# A nanobody meets the mixed surface of YgiN

How can a binder cover greasy side chains while accommodating the charges around them? That is the problem on quinol monooxygenase YgiN from Rhizobium, where a helix and neighbouring loops mix leucine and isoleucine with lysines and acidic residues.

Target sequence: MATNNNETAALAPTTYFIKFKVKPGKNADFEKAIGEVMDGVREKETGNVYCDLLRFPEDHQTYAIVERFKDVEASAIHAEGEHIETFKAAILKNDLLDGPPEVQDLAFIRSK

Starting nanobody: QVQLVESGGALVQPGGSLRLSCAASGFTPDSVFFRWYRQAPGKEREWVAGMIIKDGFPSYEDSVKGRFTISRDDARNTVYLQMNSLKPEDTAVYYCNVGPNDEYWGQGTQVTVSS

Predicted complex (target, then binder):
């Protein structure tokens, strides 16, 4: 008797590119707030493969996060994390951003 | 241009409840953040609660967590602040705000919590 494993993983991505447009004068506050998210990921999320904070060299108000999770469950744990809720509150309370976080889902292809 | 009108402020006893409304003329693509602020006599305006509008998940200042709840009626372009277990220190003029770039503010509604 065969069990049907027809699930597809395509509905829940595991790799993200996220851009943040930071308000003038808020760079240090933003870096602190996102740094606390990244500390939480390092300390609590064994399913994270990498999480890098980047800034565009010719536009210092634009930051990016590039991150990958080992599977869809790890991604869901991250999205529901307390440090994400704290970060969202910081964005609203301290008026950190000039627009919404711009999230793009990506398919992982390979690494070296 | 977004226009915002707050309503529902009243005099209420400690422990009571009140629901504030923020009626919007209509959000634009630039309407990203929605916030409730308050300003007590002699104090600076402080953030109370808010949300990233497309996200729909609210965030709250610690002093109001568990007592205040944001909800929305998209058909009426209205955001509510349900305030429970009110305390005298909640006395303030409450404002709603939409931003970030073309920030829009309401005129405020007075909440007074007193015996």
């Amino acid at each position: 008797m065969a069990t049907n494993n027809n699930e597809t993983a395509a509905l829940a991505p595991t790799t993200y590119f996220i851009k943040f447009k930071v308000k003038p004068g808020k760079n240090a506050d933003f870096e602190k707030a996102i740094g606390e998210v990244m500390d939480g990921v390092r300390e609590k999320e064994t399913g994270n493969v990498y999480c890098d904070l980047l800034r565009f060299p010719e536009d210092h108000q634009t930051y990016a996060i590039v991150e990958r999770f080992k599977d869809v469950e790890a991604s869901a744990i991250h999205a529901e994390g307390e440090h994400i809720e704290t970060f969202k509150a910081a964005i609203l309370k301290n008026d950190l951003l000039d627009g919404p976080p711009e999230v793009q889902d990506l398919a992982f292809i390979r690494s070296k | 241009q977004v226009q915002l009108v707050e309503s529902g402020g009243a005099l209420v006893q400690p422990g009571g409840s009140l629901r504030l409304s923020c009626a919007a003329s209509g959000f634009t693509p630039d309407s990203v953040f929605f916030r409730w602020y308050r300003q007590a006599p002699g104090k600076e305006r402080e953030w109370v609660a808010g949300m990233i509008i497309k996200d729909g998940f609210p965030s709250y200042e610690d002093s109001v967590k568990g007592r205040f709840t944001i909800s929305r009626d998209d058909a009426r372009n209205t955001v509510y602040l349900q305030m429970n277990s009110l305390k005298p220190e909640d006395t303030a003029v409450y404002y709603c705000n939409v931003g970030p770039n073309d920030e829009y503010w309401g005129q405020g509604t007075q909440v007074t919590v007193s015996s």

Every structure and binding change here is a computed prediction, with nothing measured in a laboratory. Numbering runs sequentially along each chain, without an antibody scheme. Each round mutates the running best nanobody, usually in its binding loops, CDR1, CDR2 and CDR3. Residues belong to the binder unless marked as the target's.

## CDR1 and CDR2 over the helix

Q: In round 1, do the CDR2 mutations glycine 50 to lysine, phenylalanine 57 to tyrosine and serine 59 to aspartate strengthen the binder's hold?

A: No, predicted binding gets much weaker. Originally, Gly50 grazes target Leu92, Phe57 grazes target Lys88, and Ser59 rests on target Ala89. Charges beside those nonpolar residues may be costly, but the variant has no reliable pose and no mutation can be singled out.

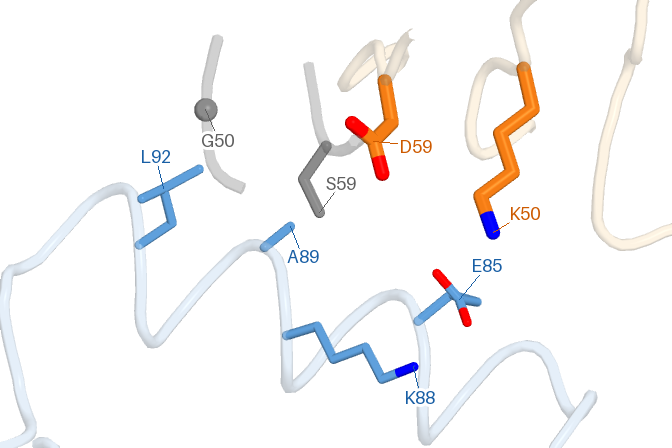
Serine 59 to aspartate and glycine 50 to lysine near target Glu85, Lys88, Ala89 and Leu92, with old side chains gray, new ones orange and target residues blue. Here and below, any dashes link polar atoms that lie close in one sampled model; the text counts only contacts that most of the models share.

Q: For round 2, determine whether phenylalanine 33 to isoleucine, in CDR1, retains, exceeds or falls short of the running best's binding.

A: It is predicted to fall far short. Phe33 lies against target Ile91, Leu92, Leu97 and Gly99, whereas isoleucine reaches only target Gly99 and Pro100. Both are hydrophobic, so the ring's reach and shape probably matter.

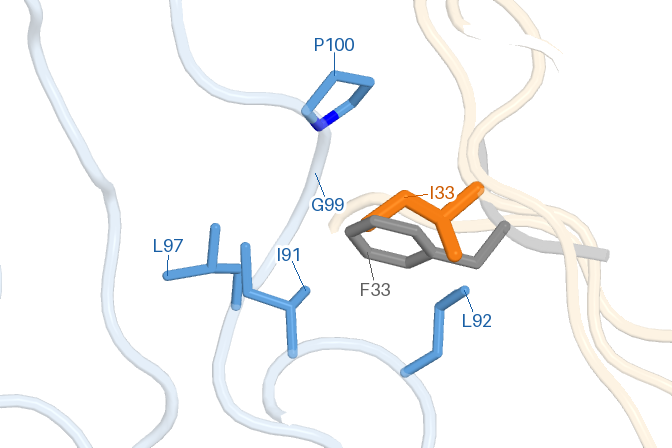
Phenylalanine 33 to isoleucine beside target Ile91, Leu92, Leu97, Gly99 and Pro100.

Q: What's the likely effect of round 3's CDR1 mutation, arginine 35 to glycine?

A: Likely no real change in predicted binding. The binder gives up a salt bridge with target Asp95, plus packing and a backbone hydrogen bond at target Leu92. However, the pose shifts, bringing Ile52 onto target Lys88 and Leu92 and Phe57 onto target Glu85, which may compensate.

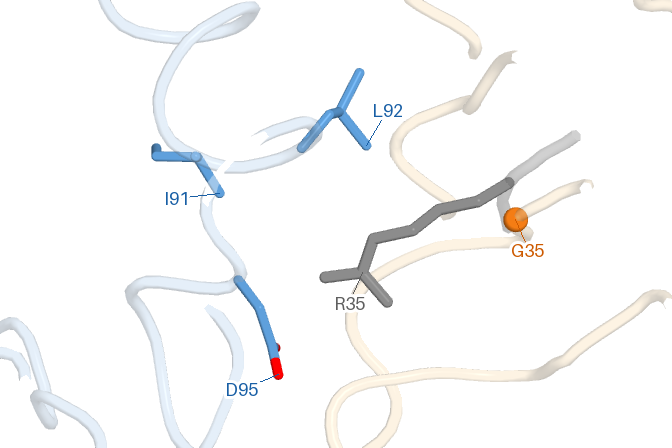
Arginine 35 to glycine beside target Ile91, Leu92 and Asp95.

Q: In what direction, if any, do round 4's CDR2 mutations, glycine 50 to alanine, isoleucine 52 to valine and phenylalanine 57 to tryptophan, move binding?

A: Steeply downward, by prediction. The original residues only brush the target: Gly50 at Leu92, Ile52 at Leu92 and Pro101, and Phe57 at Lys88. The replacements change size without adding charge, suggesting a problem of fit, though no dependable pose emerges to show it.

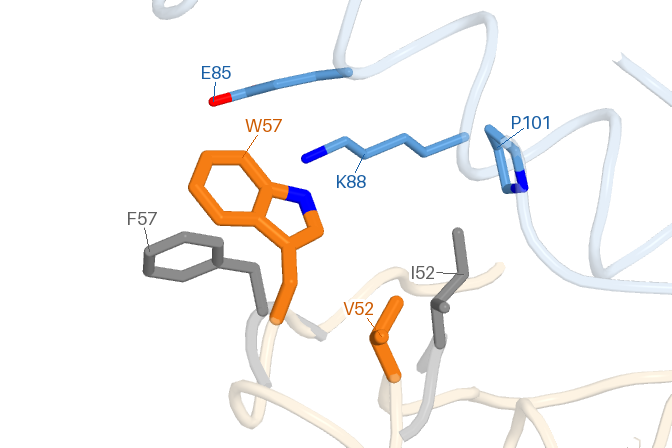
Isoleucine 52 to valine and phenylalanine 57 to tryptophan, overlaid on the earlier pose near target Glu85, Lys88 and Pro101.

Q: Does round 5's proline 58 to threonine, in CDR2, make a weaker or stronger partner?

A: Stronger, the prediction suggests, and it becomes the running best. Neither residue touches the target steadily. Elsewhere, Arg35 gains a hydrogen bond to the backbone of target Ile91, Ile52 meets target Lys88, and Phe57 now lies along the helix. Removing proline's backbone constraint may let CDR2 settle better.

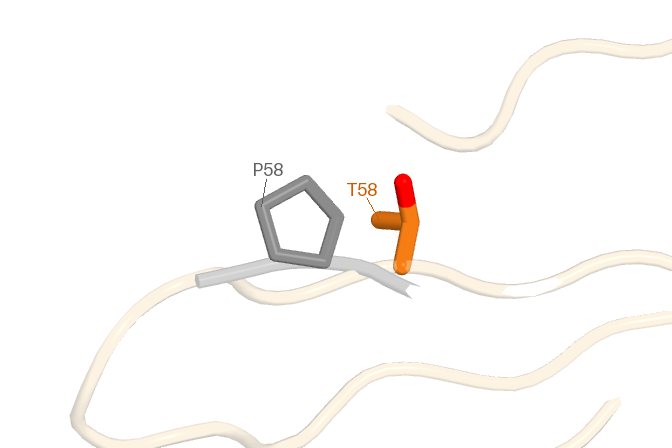
Proline 58 to threonine, with no target residue close enough to draw.

## CDR1 and CDR3 beside the target's loops

Q: In round 6, is the grip weakened or strengthened by proline 29 to leucine and phenylalanine 33 to isoleucine in CDR1, with glutamate 103 to arginine in CDR3?

A: The predicted grip weakens greatly. Positions 29 and 103 make no lasting contact before or after. Ile33 again abandons target Ile91, Leu92 and Leu97, making it the likeliest cause given round 2.

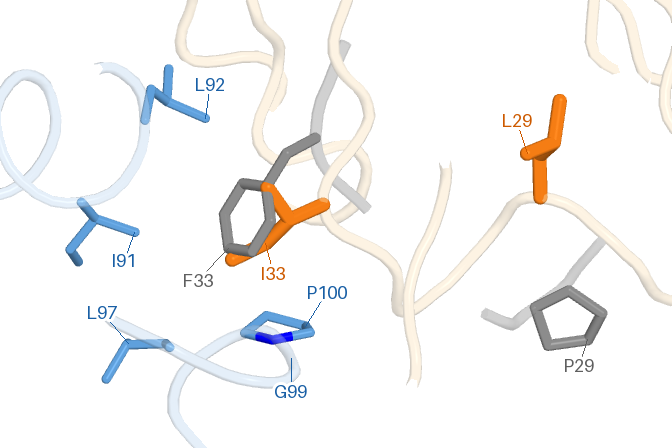
Phenylalanine 33 to isoleucine and proline 29 to leucine, with target Ile91, Leu92, Leu97, Gly99 and Pro100.

Q: Does round 7 strengthen the hold by combining phenylalanine 33 to isoleucine with CDR3's proline 100 to glycine and asparagine 101 to arginine?

A: No, modelled binding becomes far weaker. Gly100 loses proline's packing on target Asp98 and its backbone hydrogen bond to target Lys23. Position 101, previously unengaged, gains a backbone hydrogen bond with target Asp98. Ile33 reaches only target Gly99, so the missing ring is again suspect.

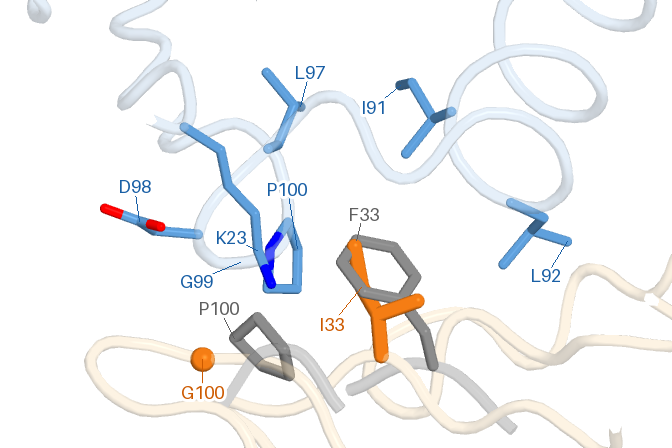
Phenylalanine 33 to isoleucine and proline 100 to glycine near target Lys23, Ile91, Leu92 and Leu97 through Pro100.

Q: For round 8, how does glycine 99 to valine, in CDR3, compare with the running best?

A: It retains about the same predicted binding and is not kept. Valine packs against target Asp98, where glycine made no steady contact. Meanwhile Arg35 loses its hydrogen bonds to the target backbone, so gains and losses may cancel.

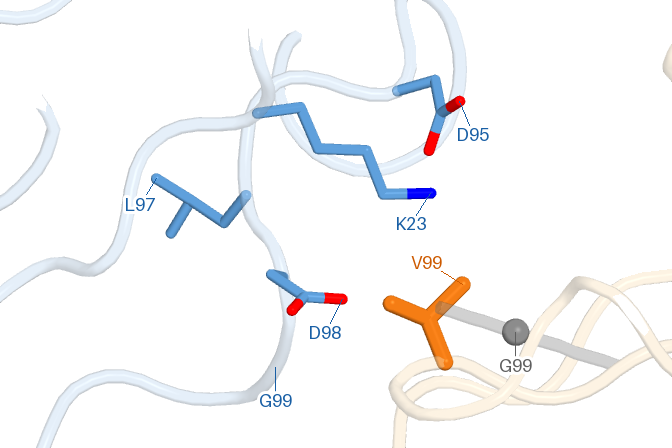
Glycine 99 to valine beside target Lys23, Asp95, Leu97, Asp98 and Gly99.

Q: What's the likely effect in round 9 of phenylalanine 33 to arginine and phenylalanine 34 to isoleucine in CDR1, with serine 59 to glycine in CDR2?

A: Likely a large loss in computed binding. The pose shifts, and Arg33 trades hydrophobic packing for a salt bridge with target Asp95, close to the like charge of target Lys23. Position 34 loses its faint touch on target Leu92, and position 59 its packing on target Ala89. The salt bridge may be a poor substitute for the ring, though all three mutations could contribute.

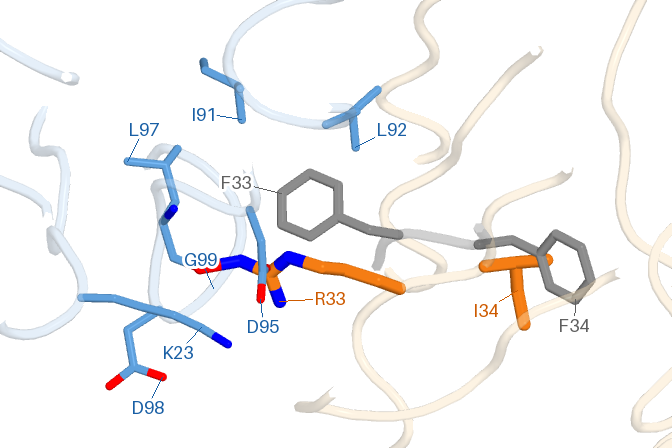
Phenylalanine 33 to arginine and phenylalanine 34 to isoleucine near target Lys23, Ile91, Leu92, Asp95 and Leu97 through Gly99.

## CDR2 around target Lys88

Q: Which way, if any, does round 10's aspartate 55 to tyrosine move binding?

A: Sharply downward in the prediction. Asp55, in CDR2, forms a salt bridge with target Lys88. Tyrosine instead lies on target Pro100 and hydrogen bonds to the backbone of target Pro101, while Ile52 also leaves the lysine. The charge pair plausibly holds CDR2 against the helix.

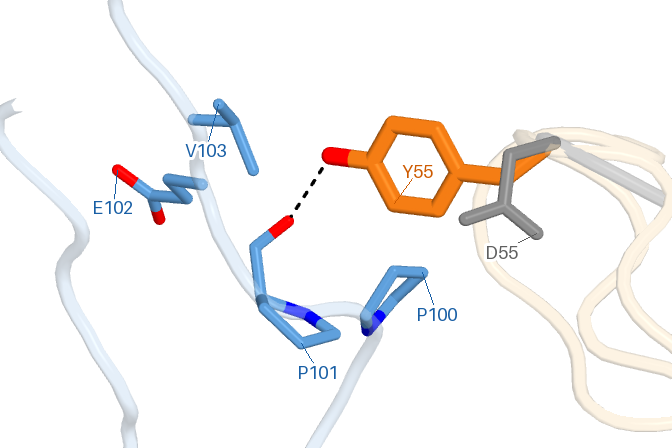
Aspartate 55 to tyrosine near target Pro100, Pro101, Glu102 and Val103, with the old binder overlaid on the new pose.

Q: Is round 11's phenylalanine 57 to isoleucine variant a weaker or stronger partner?

A: Much weaker, it appears from the modelling. Phe57 spans target Glu85, Lys88, Ala89 and Leu92, but isoleucine keeps only Lys88. A flat ring can cover both nonpolar residues and the carbon stems of charged ones, which a short branched chain apparently cannot match.

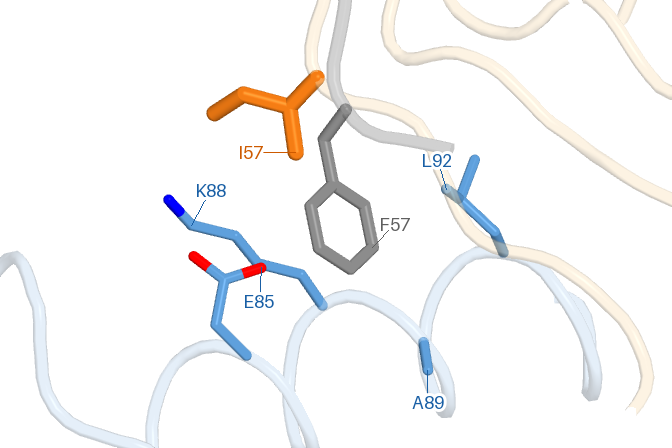
Phenylalanine 57 to isoleucine beside target Glu85, Lys88, Ala89 and Leu92.

Q: In round 12, does phenylalanine 57 to leucine loosen or tighten the grip?

A: It loosens the predicted grip greatly. Leucine keeps target Glu85, Lys88 and Ala89 but misses target Leu92, as does Ile52 now. Both aliphatic replacements fall short of that leucine, suggesting that the ring's reach matters.

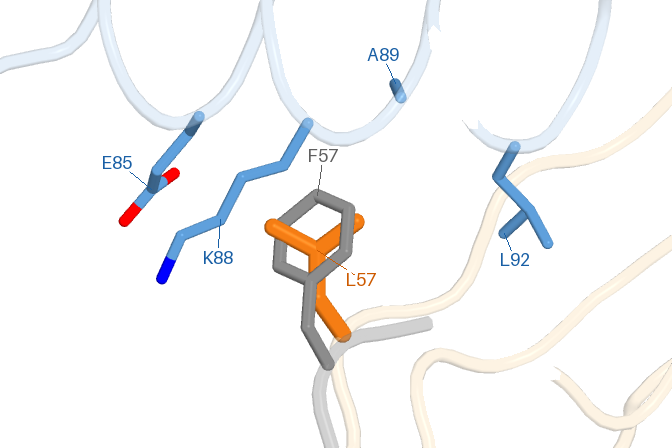
Phenylalanine 57 to leucine beside target Glu85, Lys88, Ala89 and Leu92.

## CDR3 near target Asp95 and Asp98

Q: Do round 13's CDR3 mutations, glycine 99 to valine, proline 100 to glycine and glutamate 103 to arginine, strengthen the hold?

A: Yes, predicted binding strengthens, and all three join Thr58 in the running best. Val99 takes over packing on target Asp98, which Gly100 only skims. Unlike the unengaged glutamate, Arg103 forms salt bridges with target Asp95 and Asp98, hydrogen bonds to the backbone of target Leu97, and lies against target Lys23 despite their like charges. Valine alone changed little, and Arg103 made no steady contact in round 6, so the mutations may cooperate, perhaps with glycine letting the loop position the arginine.

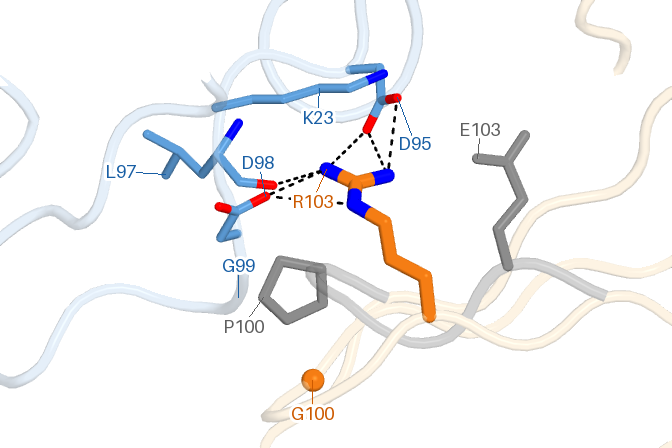
Glutamate 103 to arginine and proline 100 to glycine near target Lys23, Asp95 and Leu97 through Gly99, with the old binder overlaid on the new pose.

Q: For round 14, determine whether valine 99 to tyrosine retains, exceeds or falls short of the running best.

A: It falls far short in predicted binding. Tyrosine gives up valine's packing on target Asp98 and merely brushes target Lys23 and Asp95. Arg103 also loses its salt bridge with target Asp95, suggesting that the bulky ring disturbs CDR3.

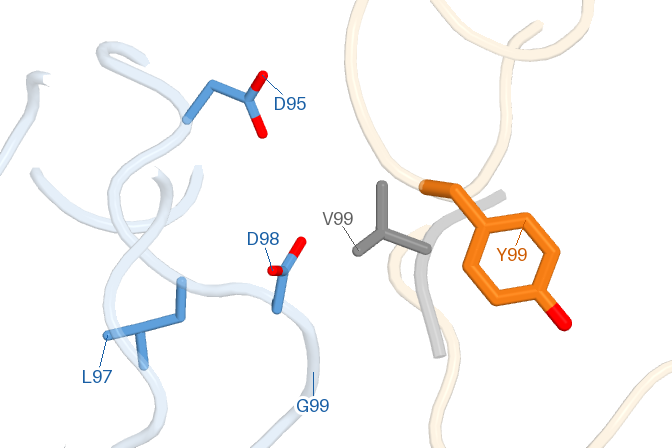
Valine 99 to tyrosine beside target Asp95, Leu97, Asp98 and Gly99.

## The loops across the site

Q: What's the likely effect of round 15's methionine 51 to isoleucine, in CDR2?

A: Likely no real change in modelled binding, so methionine stays. Both hydrophobic residues only graze target Leu92, leaving little contact to gain or lose.

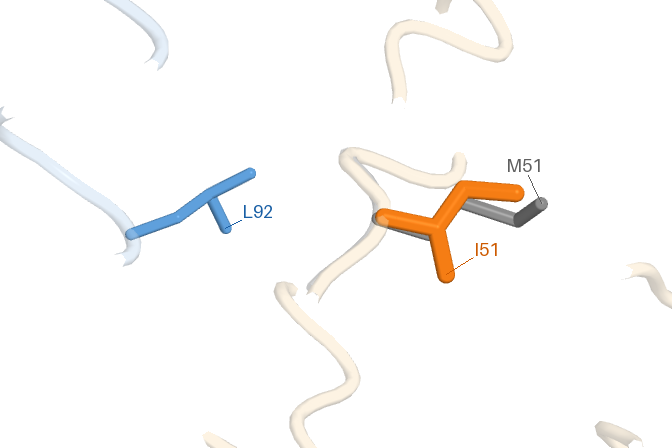
Methionine 51 to isoleucine beside target Leu92.

Q: In what direction does round 16 move binding, with serine 31 to asparagine and arginine 35 to aspartate in CDR1, and aspartate 55 to glutamate in CDR2?

A: Predicted binding stays put, and the running best stands. Asn31 turns a light touch on target Pro100 into packing, and Glu55 preserves the salt bridge with target Lys88. Asp35 loses arginine's hydrogen bonds and its pairing with target Asp95. Compensation is possible, but together with round 3 this suggests that Arg35 is replaceable.

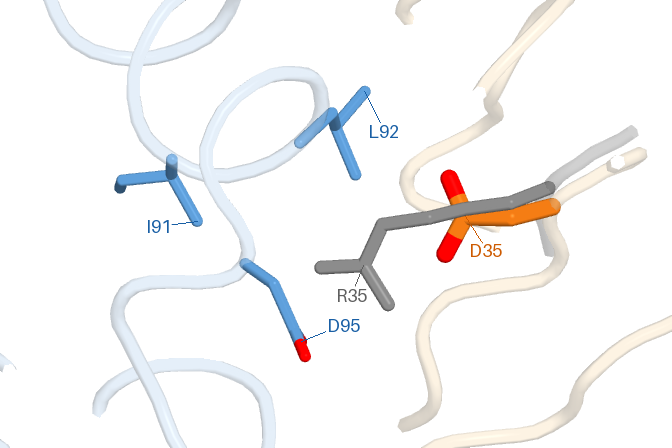
Arginine 35 to aspartate beside target Ile91, Leu92 and Asp95.

Q: Is the partner weaker or stronger in round 17, with phenylalanine 57 to serine in CDR2, and glycine 100 to serine and arginine 103 to tyrosine in CDR3?

A: Far weaker, by prediction. The pose shifts, Ser57 keeps only target Lys88, and Ser100 loses glycine's faint contacts. Tyr103 hydrogen bonds to target Lys23 and Asp95 but cannot form salt bridges. Losing Phe57 could suffice, judging from earlier rounds, though its share is not isolated.

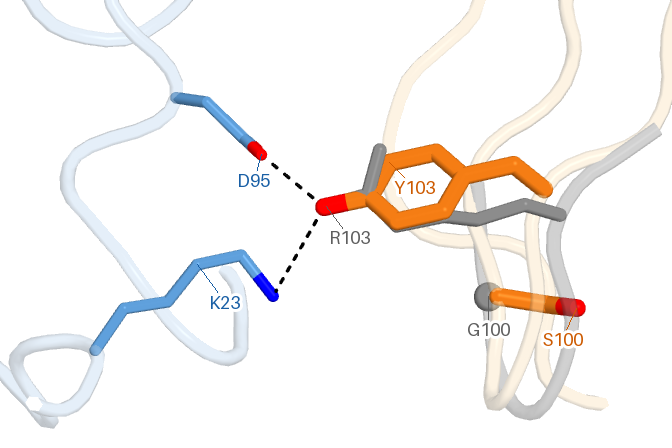
Arginine 103 to tyrosine and glycine 100 to serine near target Lys23 and Asp95, with the old binder overlaid on the new pose.

Q: In round 18, is the grip weakened or strengthened by serine 31 to arginine in CDR1, with methionine 51 to tryptophan and phenylalanine 57 to lysine in CDR2?

A: The expected grip is greatly weakened. Ser31 and Met51 were marginal contacts, while Phe57 covered the helix. Lysine there could repel target Lys88, and tryptophan could crowd CDR2, but without a trustworthy pose these remain guesses.

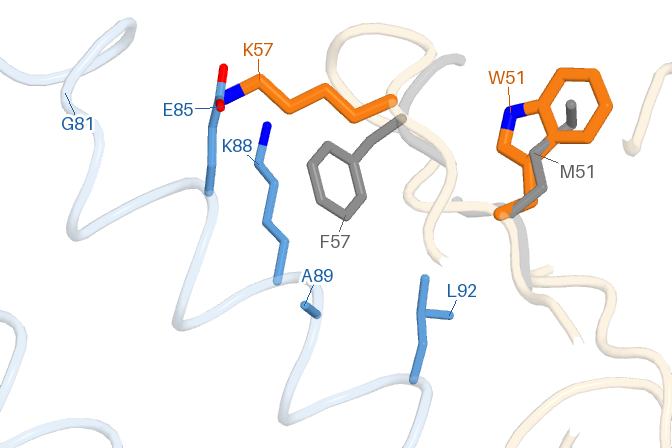
Phenylalanine 57 to lysine and methionine 51 to tryptophan, overlaid on the earlier pose near target Gly81, Glu85, Lys88, Ala89 and Leu92.

Q: In round 19, does arginine 103 to tyrosine alone strengthen the hold?

A: No, predicted binding gets weaker. Tyrosine only skims target Lys23, Asp95 and Asp98, losing arginine's salt bridges and backbone hydrogen bond. Pairing with the aspartates apparently outweighs any repulsion from the lysine.

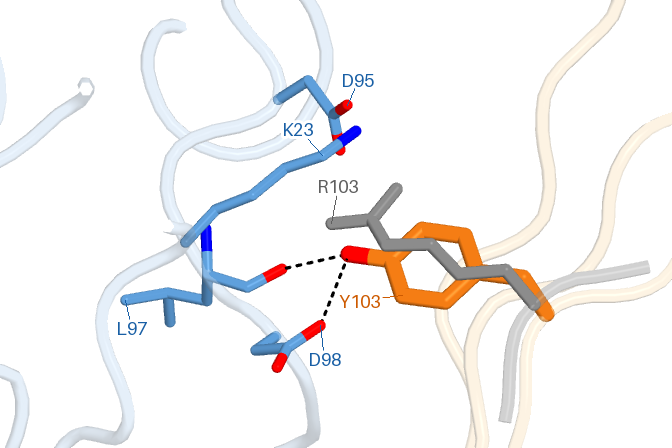
Arginine 103 to tyrosine beside target Lys23, Asp95, Leu97 and Asp98.

## What the target wants

The overall best is round 13's design, carrying Thr58, Val99, Gly100 and Arg103. Its interface is confidently modelled, and its predicted binding is far better than the starting nanobody's.

Final nanobody: QVQLVESGGALVQPGGSLRLSCAASGFTPDSVFFRWYRQAPGKEREWVAGMIIKDGFTSYEDSVKGRFTISRDDARNTVYLQMNSLKPEDTAVYYCNVVGNDRYWGQGTQVTVSS

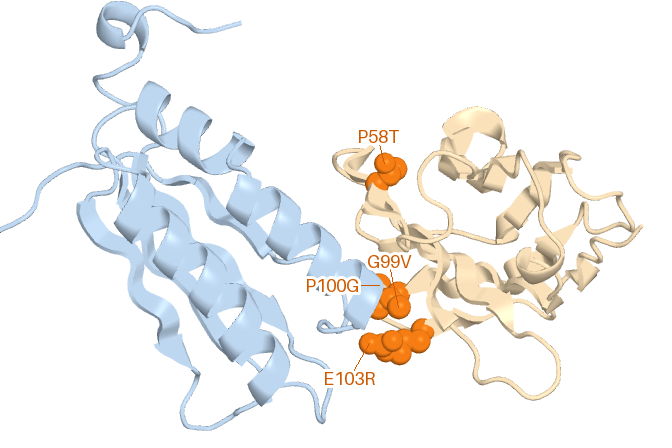
The final complex, with the target pale blue, the binder pale orange and side chains differing from the start as orange spheres.

The predictions favor phenylalanine at 33, covering target Ile91, Leu92 and Leu97, and at 57, lying along the helix. Framework Trp47, never mutated, adds packing on target Leu92 and Lys93. Around this core they favor an acidic residue at 55 for target Lys88, and arginine at 103 for target Asp95 and Asp98, accompanied by Val99 and Gly100. Threonine at 58 seems to help indirectly, while positions 35 and 51 tolerate some change.

They argue against aliphatic replacements for either phenylalanine, tyrosine at 55, 99 or 103, and, less certainly, several simultaneous changes within CDR2.